# Editing a minibinder for an endospore appendage protein

A phenylalanine, its flat ring flanked in sequence by isoleucine and glutamine, sits in a β-strand of the target, an endospore appendages core domain-containing protein from Bacillaceae.

Target sequence: MCGSKGNGCCCCPNAMIFQEELCGNFGDIDQVVWTAPAVNDYIQGTFEVFNAGPNPVAFAVQNGGPNFTVPAGNSQTISVNNPTVLGIVSTGSTGKWCITLYKRVFG

The starting minibinder has 79 residues: NNSSDLIVIAELVMTFSNGQTRKMTLIAKSPPSAAEKEAIRRLFEELKARYQKIPSITQADKREFSRKANETIAEVARQ

In silico complex, binder last:
């Protein structure tokens, strides 16, 4: 049913996009830093990891393909459909991670 | 831009004691009705309460992720 009002009228619900931006810092870390509340909760996510150095940093996003390595002084950004997990491994390095997530609500 | 009709209708910014920040933005093609405004307010209150809980992950999950990531770093270093 297109609407909730009753019969004889077909209308599309107002589609609302819910965008979340999450940011945090990392230091010497070896852990998961973000998990989705449920599988397929988000349509798409963009994951950025900045490595201030001095050593390489690795990160992986579940459903995002292979792990990625970020050289010192650089950023790596990937987009993932239906993402569920972001994990980071940093030995002796510092940096930032930011996630942008999209899902549909109220519609 | 996706559409000239898209507008920001609600936004909530939170900063947590662990240094993390979370910004939640609701985007739609038209201003919300009064009923929708109330639903949005309830949604944001629910999400605020929900996100104050830090998800628990198992030690096995941490080790598995760490093992895979370290293998990638080691492989790159050998190149």

All structures here are modelled, and every effect on binding is computed rather than measured. Each mutant is made from, and compared with, the best design so far, called the working design.

## Q20E/R22L/T25Y/S66H

What is the call on Q20E/R22L/T25Y/S66H: keep, cut, or indifferent? Indifferent; predicted binding is flat. Three edits alter the binder's second strand and S66H its second helix. Neither the mutant nor the start docks reliably, and the start remains the working design.

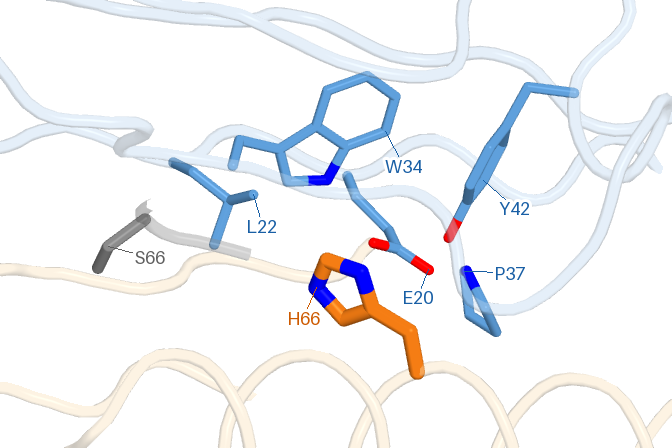
S66H near target Glu20, Leu22 and Tyr42, with the old binder laid onto the new pose (old side chain gray, new orange, target blue). These views use one predicted model apiece and draw its polar contacts as dashes; the text goes by what most predictions agree on, which may be fewer bonds.

## R22T/K23R/M24L/I27V

Is R22T/K23R/M24L/I27V harmful or helpful to the complex? Harmful, by prediction. The binder's second strand loses a positive charge and takes three conservative swaps, but without a dependable pose, contacts cannot explain the decline.

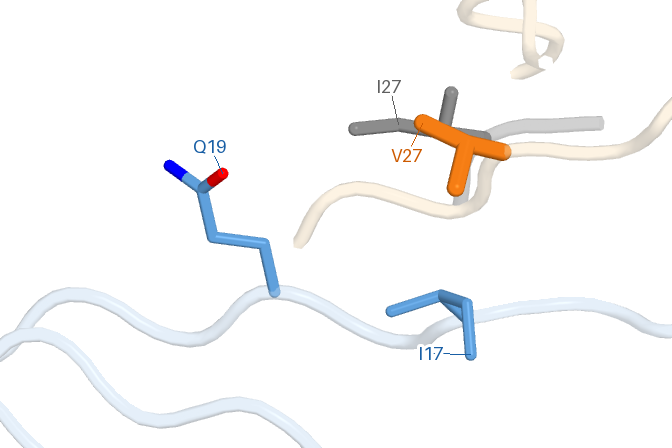
I27V beside target Ile17 and Gln19.

## L26W/Y51K

Does L26W/Y51K affect how the binder binds? It seems to: modelled binding weakens. A bulky ring enters the binder's second strand, while its first helix trades a ring for a charge. The docking stays too uncertain to blame either.

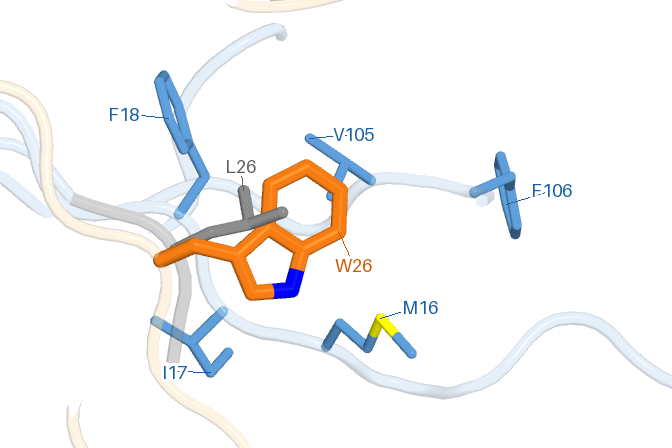
L26W with target Met16, Phe18 and Val105.

## R22M/L26Y/A28V/I40N

Keep, cut, or indifferent for R22M/L26Y/A28V/I40N? Cut; predicted binding worsens. Three edits reshape the binder's second strand, and I40N makes a hydrophobic spot on its first helix polar. No trustworthy interface emerges.

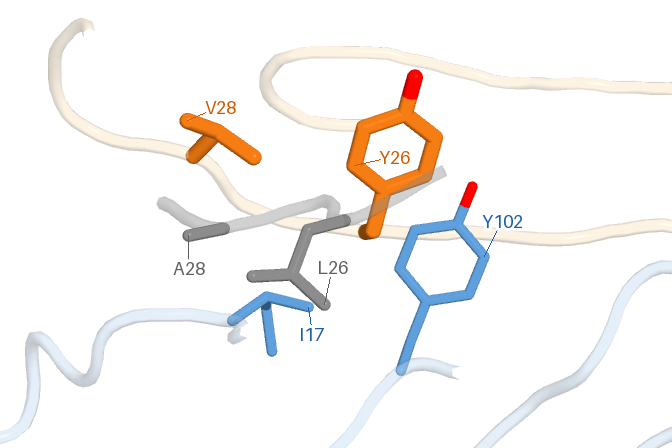
L26Y/A28V near target Ile17 and Tyr102, with the old binder superposed on the new pose.

## L26I/I57Y

Does L26I/I57Y harm or help the complex? Neither; it is computed to be roughly neutral. Swapping a strand leucine for its isomer and putting tyrosine in a loop leaves the binder's placement unresolved.

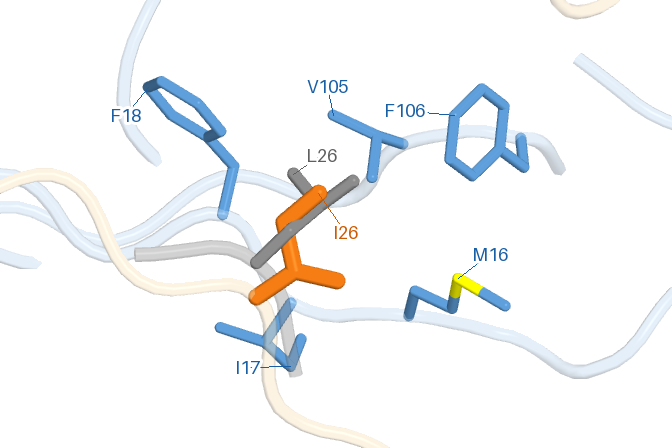
L26I with target Met16, Phe18 and Val105.

## M24Y/S30T/S66Y/V76S

Does M24Y/S30T/S66Y/V76S change binding? It doesn't appear to in the prediction. The binder gains tyrosines on its second strand and second helix, adds a loop methyl group and loses a helix valine, still without a convincing pose.

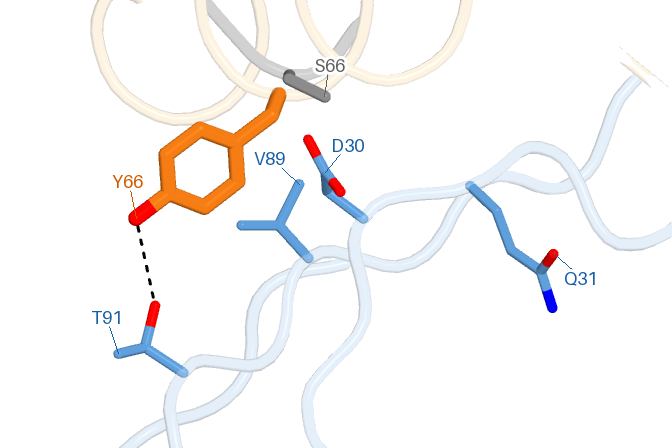
S66Y with target Asp30, Gln31, Val89 and Thr91.

## M24P/L26N

Is M24P/L26N one to keep, cut, or shrug at? Cut; binding is expected to worsen. Proline lacks a backbone NH and asparagine is polar, so the pair may unsettle the binder's second strand, though no reliable contacts confirm this.

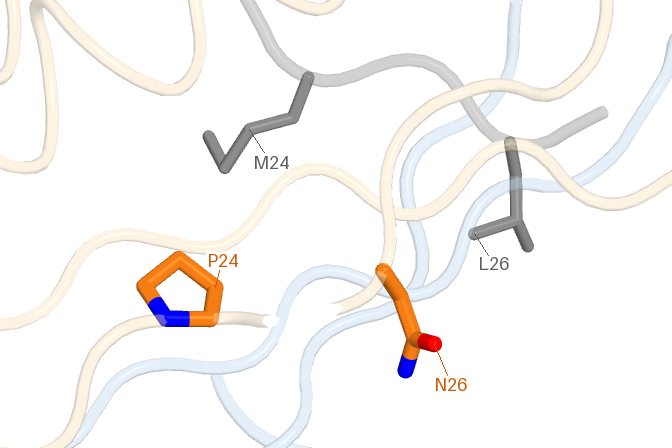
M24P/L26N, with the old binder laid onto the new pose and no target residue close enough to draw.

## K23R/A28Q/P55Q/N70V

Is K23R/A28Q/P55Q/N70V harmful or helpful? Harmful, in the model. These edits are scattered over the binder's second strand, a loop and the second helix, and the uncertain docking leaves the cause open.

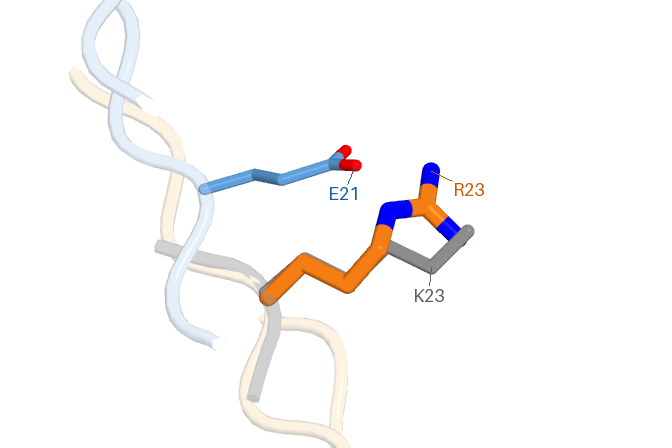
K23R beside target Glu21.

## R22K/K23A/K29N/A69I

Does R22K/K23A/K29N/A69I influence binding? It seems to: predicted binding weakens. The binder loses positive charges from its second strand and the following loop, and gains bulk on its second helix. Its placement remains doubtful, and the start is still the working design.

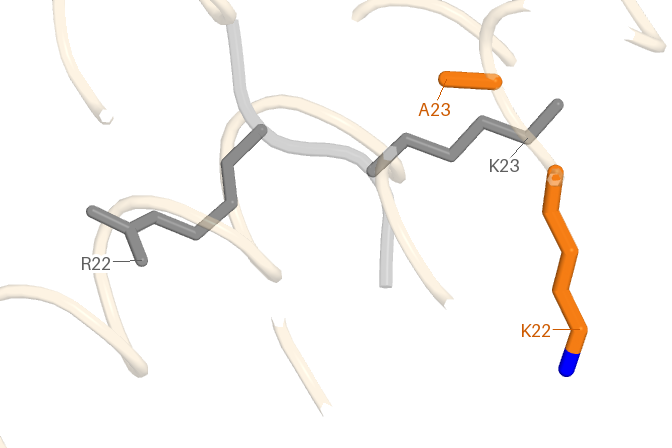
R22K/K23A, with the old binder superposed on the new pose and no target residue within drawing range.

## I27L/A69L

What is the call on I27L/A69L: keep, cut, or indifferent? Keep; predicted binding improves greatly, and this becomes the working design.

A well-defined pose now appears, with the binder's second strand pairing with a target strand as in a β-sheet. Binder Leu27 makes a backbone hydrogen bond to target Ile17, while binder Thr25 and Lys23 do likewise with target Gln19 and Glu21. Binder Met24 and Leu26 rest against target Phe18.

Leu69, on the binder's second helix, has no lasting target contact, so any contribution may come through the binder's own fold. Neither edit can be credited alone.

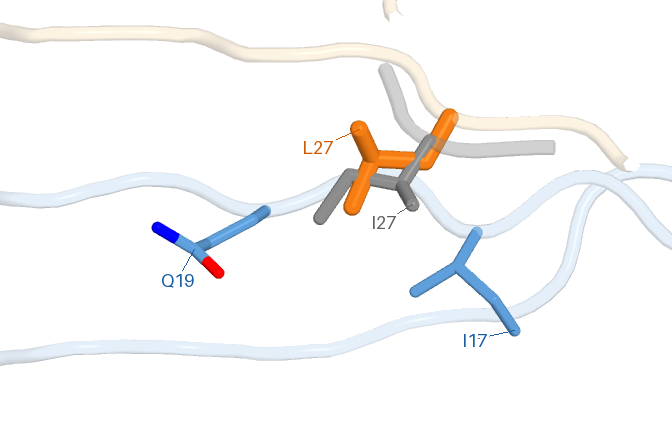
I27L beside target Ile17 and Gln19.

## K23R/M24V/T25I/L27T

Is K23R/M24V/T25I/L27T harmful or helpful? Neither; it is predicted to be about neutral and is not carried forward. Binder positions 23, 25 and 27 retain their backbone bonds, and Val24 still meets target Phe18. Binder Arg23 adds a salt bridge to target Glu21, and binder Tyr51 now touches and hydrogen-bonds to target Glu20, without net benefit. Pairing through the backbone probably accounts for the tolerance.

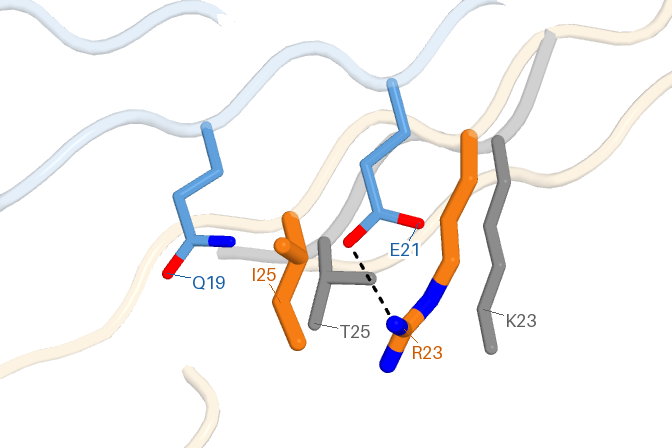
K23R/T25I with target Gln19 and Glu21.

## S4D/R22P/K23S/I40F

Does S4D/R22P/K23S/I40F affect binding? It seems to: modelled binding weakens sharply, and the pose shifts. Binder Ser23 keeps the backbone bond to target Glu21 but loses lysine's packing there. Binder Pro22 and Phe40 still touch target Leu22 and Met16 respectively, and binder loop position 4 stays uninvolved. Proline may distort the pairing strand, or phenylalanine may crowd the interface.

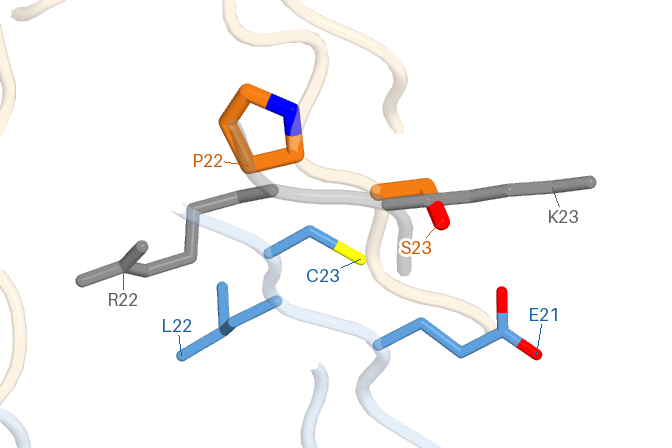
R22P/K23S with target Glu21, Leu22 and Cys23.

## M24Y/L26Y/R42Y/R50M

Keep, cut, or indifferent for M24Y/L26Y/R42Y/R50M? Cut; predicted binding is far worse. Both new strand tyrosines keep contact with target Phe18, with Tyr24 also reaching target Glu20 and Tyr26 reaching target Met16 and Val105. On the binder's first helix, position 42 stays out of steady contact and Met50 still meets target Pro37. Binder Gln20 loses its contact with target Trp97.

Large rings with polar tips may fit poorly around target Phe18 despite touching more, though the edits are not separated.

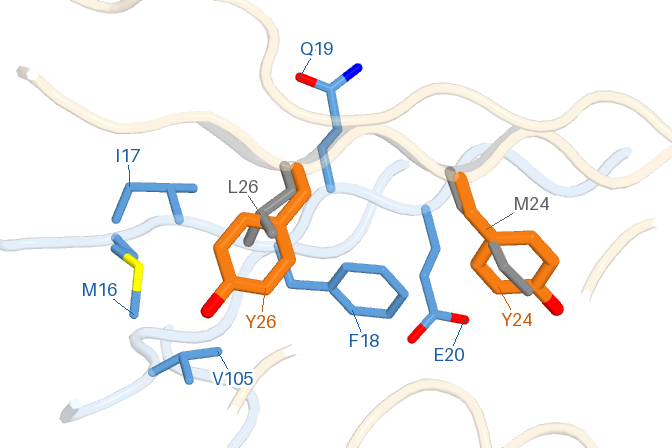
M24Y/L26Y with target Met16, Phe18, Glu20 and Val105.

## K23R/E36Q

Does K23R/E36Q harm or help the complex? Neither; computed binding is about level, so the working design stands. Binder Arg23 reproduces lysine's contacts with target Glu21. On the binder's first helix, the uncharged Gln36 stays against target Met16 but exchanges contact with target Gly107 for a hydrogen bond to the backbone of target Asn14, apparently an even trade.

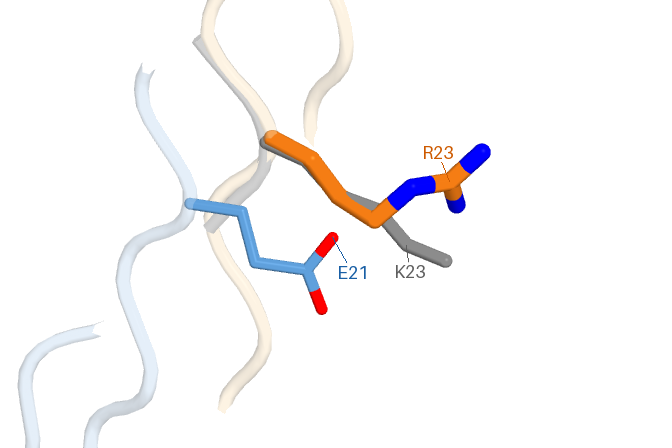
K23R next to target Glu21.

## Q20Y/K23R/L27D/A39L

Does Q20Y/K23R/L27D/A39L alter binding? It seems to: predicted binding falls steeply. Binder Tyr20 still lies against target Trp97, binder Arg23 trades packing for a salt bridge with target Glu21, and binder Leu39 presses on target Gly107, which alanine only grazes. The backbone bonds at binder positions 23 and 27 survive.

These contacts do not explain the loss. One possibility is that Asp27, a poor strand former, also brings unwelcome negative charge toward an acidic target strand.

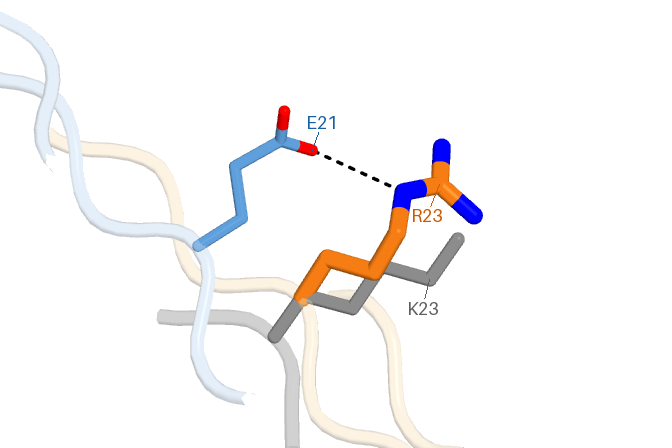
K23R alongside target Glu21.

## L27R/R50L

Is L27R/R50L one to keep, cut, or shrug at? A shrug; expected binding is flat, and neither edit is retained. Binder Arg27 preserves the backbone bond to target Ile17 and adds a hydrogen bond to target Gln19. Binder Leu50 touches target Pro37 as arginine does. Leucine thus seems dispensable at binder position 27 in this background.

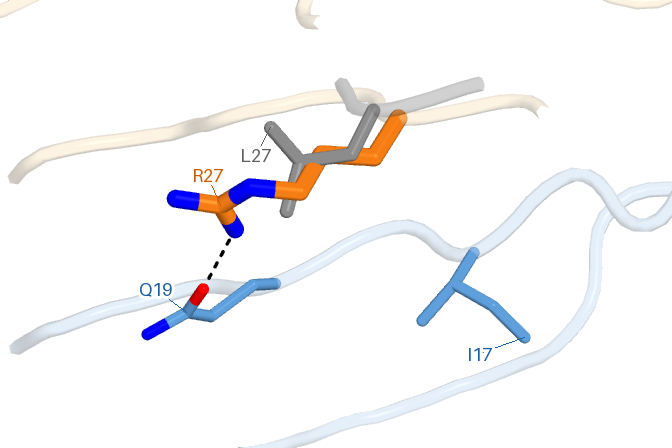
L27R with target Ile17 and Gln19.

## L6Y/M24L/K29P/E36Q

Is L6Y/M24L/K29P/E36Q harmful or helpful? Helpful; predicted binding improves, and all four edits enter the working design.

In the binder's loops, Tyr6 lies against target Ile17 where leucine has no steady contact, and Pro29 settles on target Asn14, which lysine only brushes. Binder Leu24 keeps target Phe18 and also reaches target Glu20, while binder Gln36 retains target Met16 and Gly107. Elsewhere, binder Tyr51 gains a hydrogen bond to target Glu20, and binder Phe44 leaves target Phe18.

The two loop rings plausibly extend the packed surface. E36Q is roughly neutral alongside K23R, which points tentatively to the other three edits.

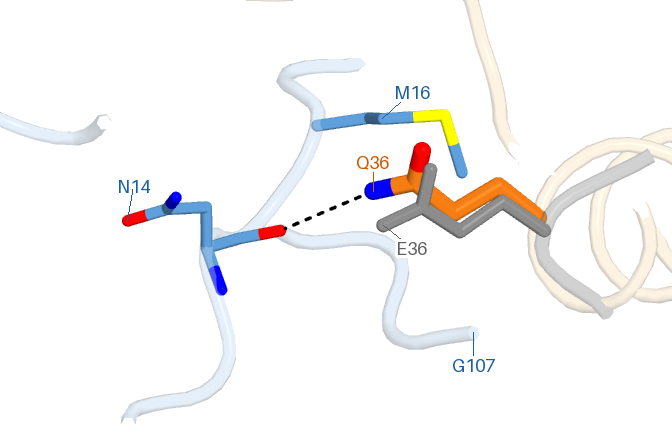
E36Q with target Asn14, Met16 and Gly107.

## Y6Q/I9Y/A35G/L43M

Does Y6Q/I9Y/A35G/L43M affect binding? It seems to: modelled binding weakens, and the edits are dropped. Binder Gln6 loses the contact with target Ile17, Tyr9 on the binder's first strand finds no steady partner, and binder position 35 still only skims target Gly107. On the binder's first helix, Met43 reaches beyond target Phe18 to Lys103 and Val105. Binder Phe44 replaces Leu47 against target Phe18, and binder Ala28 meets target Met16.

Losing the loop ring, or loosening the helix with glycine, may outweigh the added contacts.

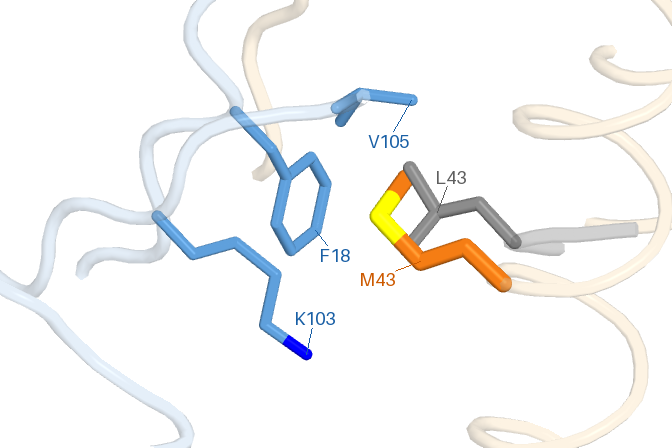
L43M with target Phe18, Lys103 and Val105.

## The design carrying L6Y/M24L/I27L/K29P/E36Q/A69L

The best design overall has a confidently modelled interface and is predicted to bind far better than the start.

Its sequence: NNSSDYIVIAELVMTFSNGQTRKLTLLAPSPPSAAQKEAIRRLFEELKARYQKIPSITQADKREFSRKLNETIAEVARQ

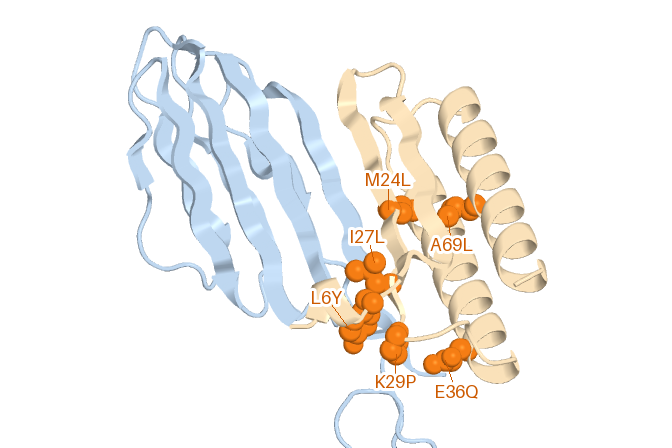
The whole final complex, with the target pale blue, the binder pale orange and side chains that differ from the start as orange spheres.

What does this target want from a binder? The predictions favor a strand whose positions 21, 23, 25 and 27 pair through the backbone with target Cys23, Glu21, Gln19 and Ile17. There is some freedom in the side chains: lysine or arginine at 23, threonine or isoleucine at 25, and leucine, threonine or arginine at 27.

They also favor medium-sized aliphatic residues around target Phe18, supplied by binder Leu24, Leu26, Leu43 and Leu47, with binder Ile40 and Gln36 covering target Met16. At the edges, binder Tyr6, Pro29, Gln20 and Arg22 meet target Ile17, Asn14, Trp97 and Leu22 respectively. Target Glu20 takes a hydrogen bond from binder Tyr51 and a salt bridge from binder Arg50, which also contacts target Pro37 and Tyr42, although an earlier design tolerates leucine there.

The binder features to avoid are proline or aspartate in the pairing strand and large aromatics crowding target Phe18. Each warning is an inference from mutants carrying several edits at once.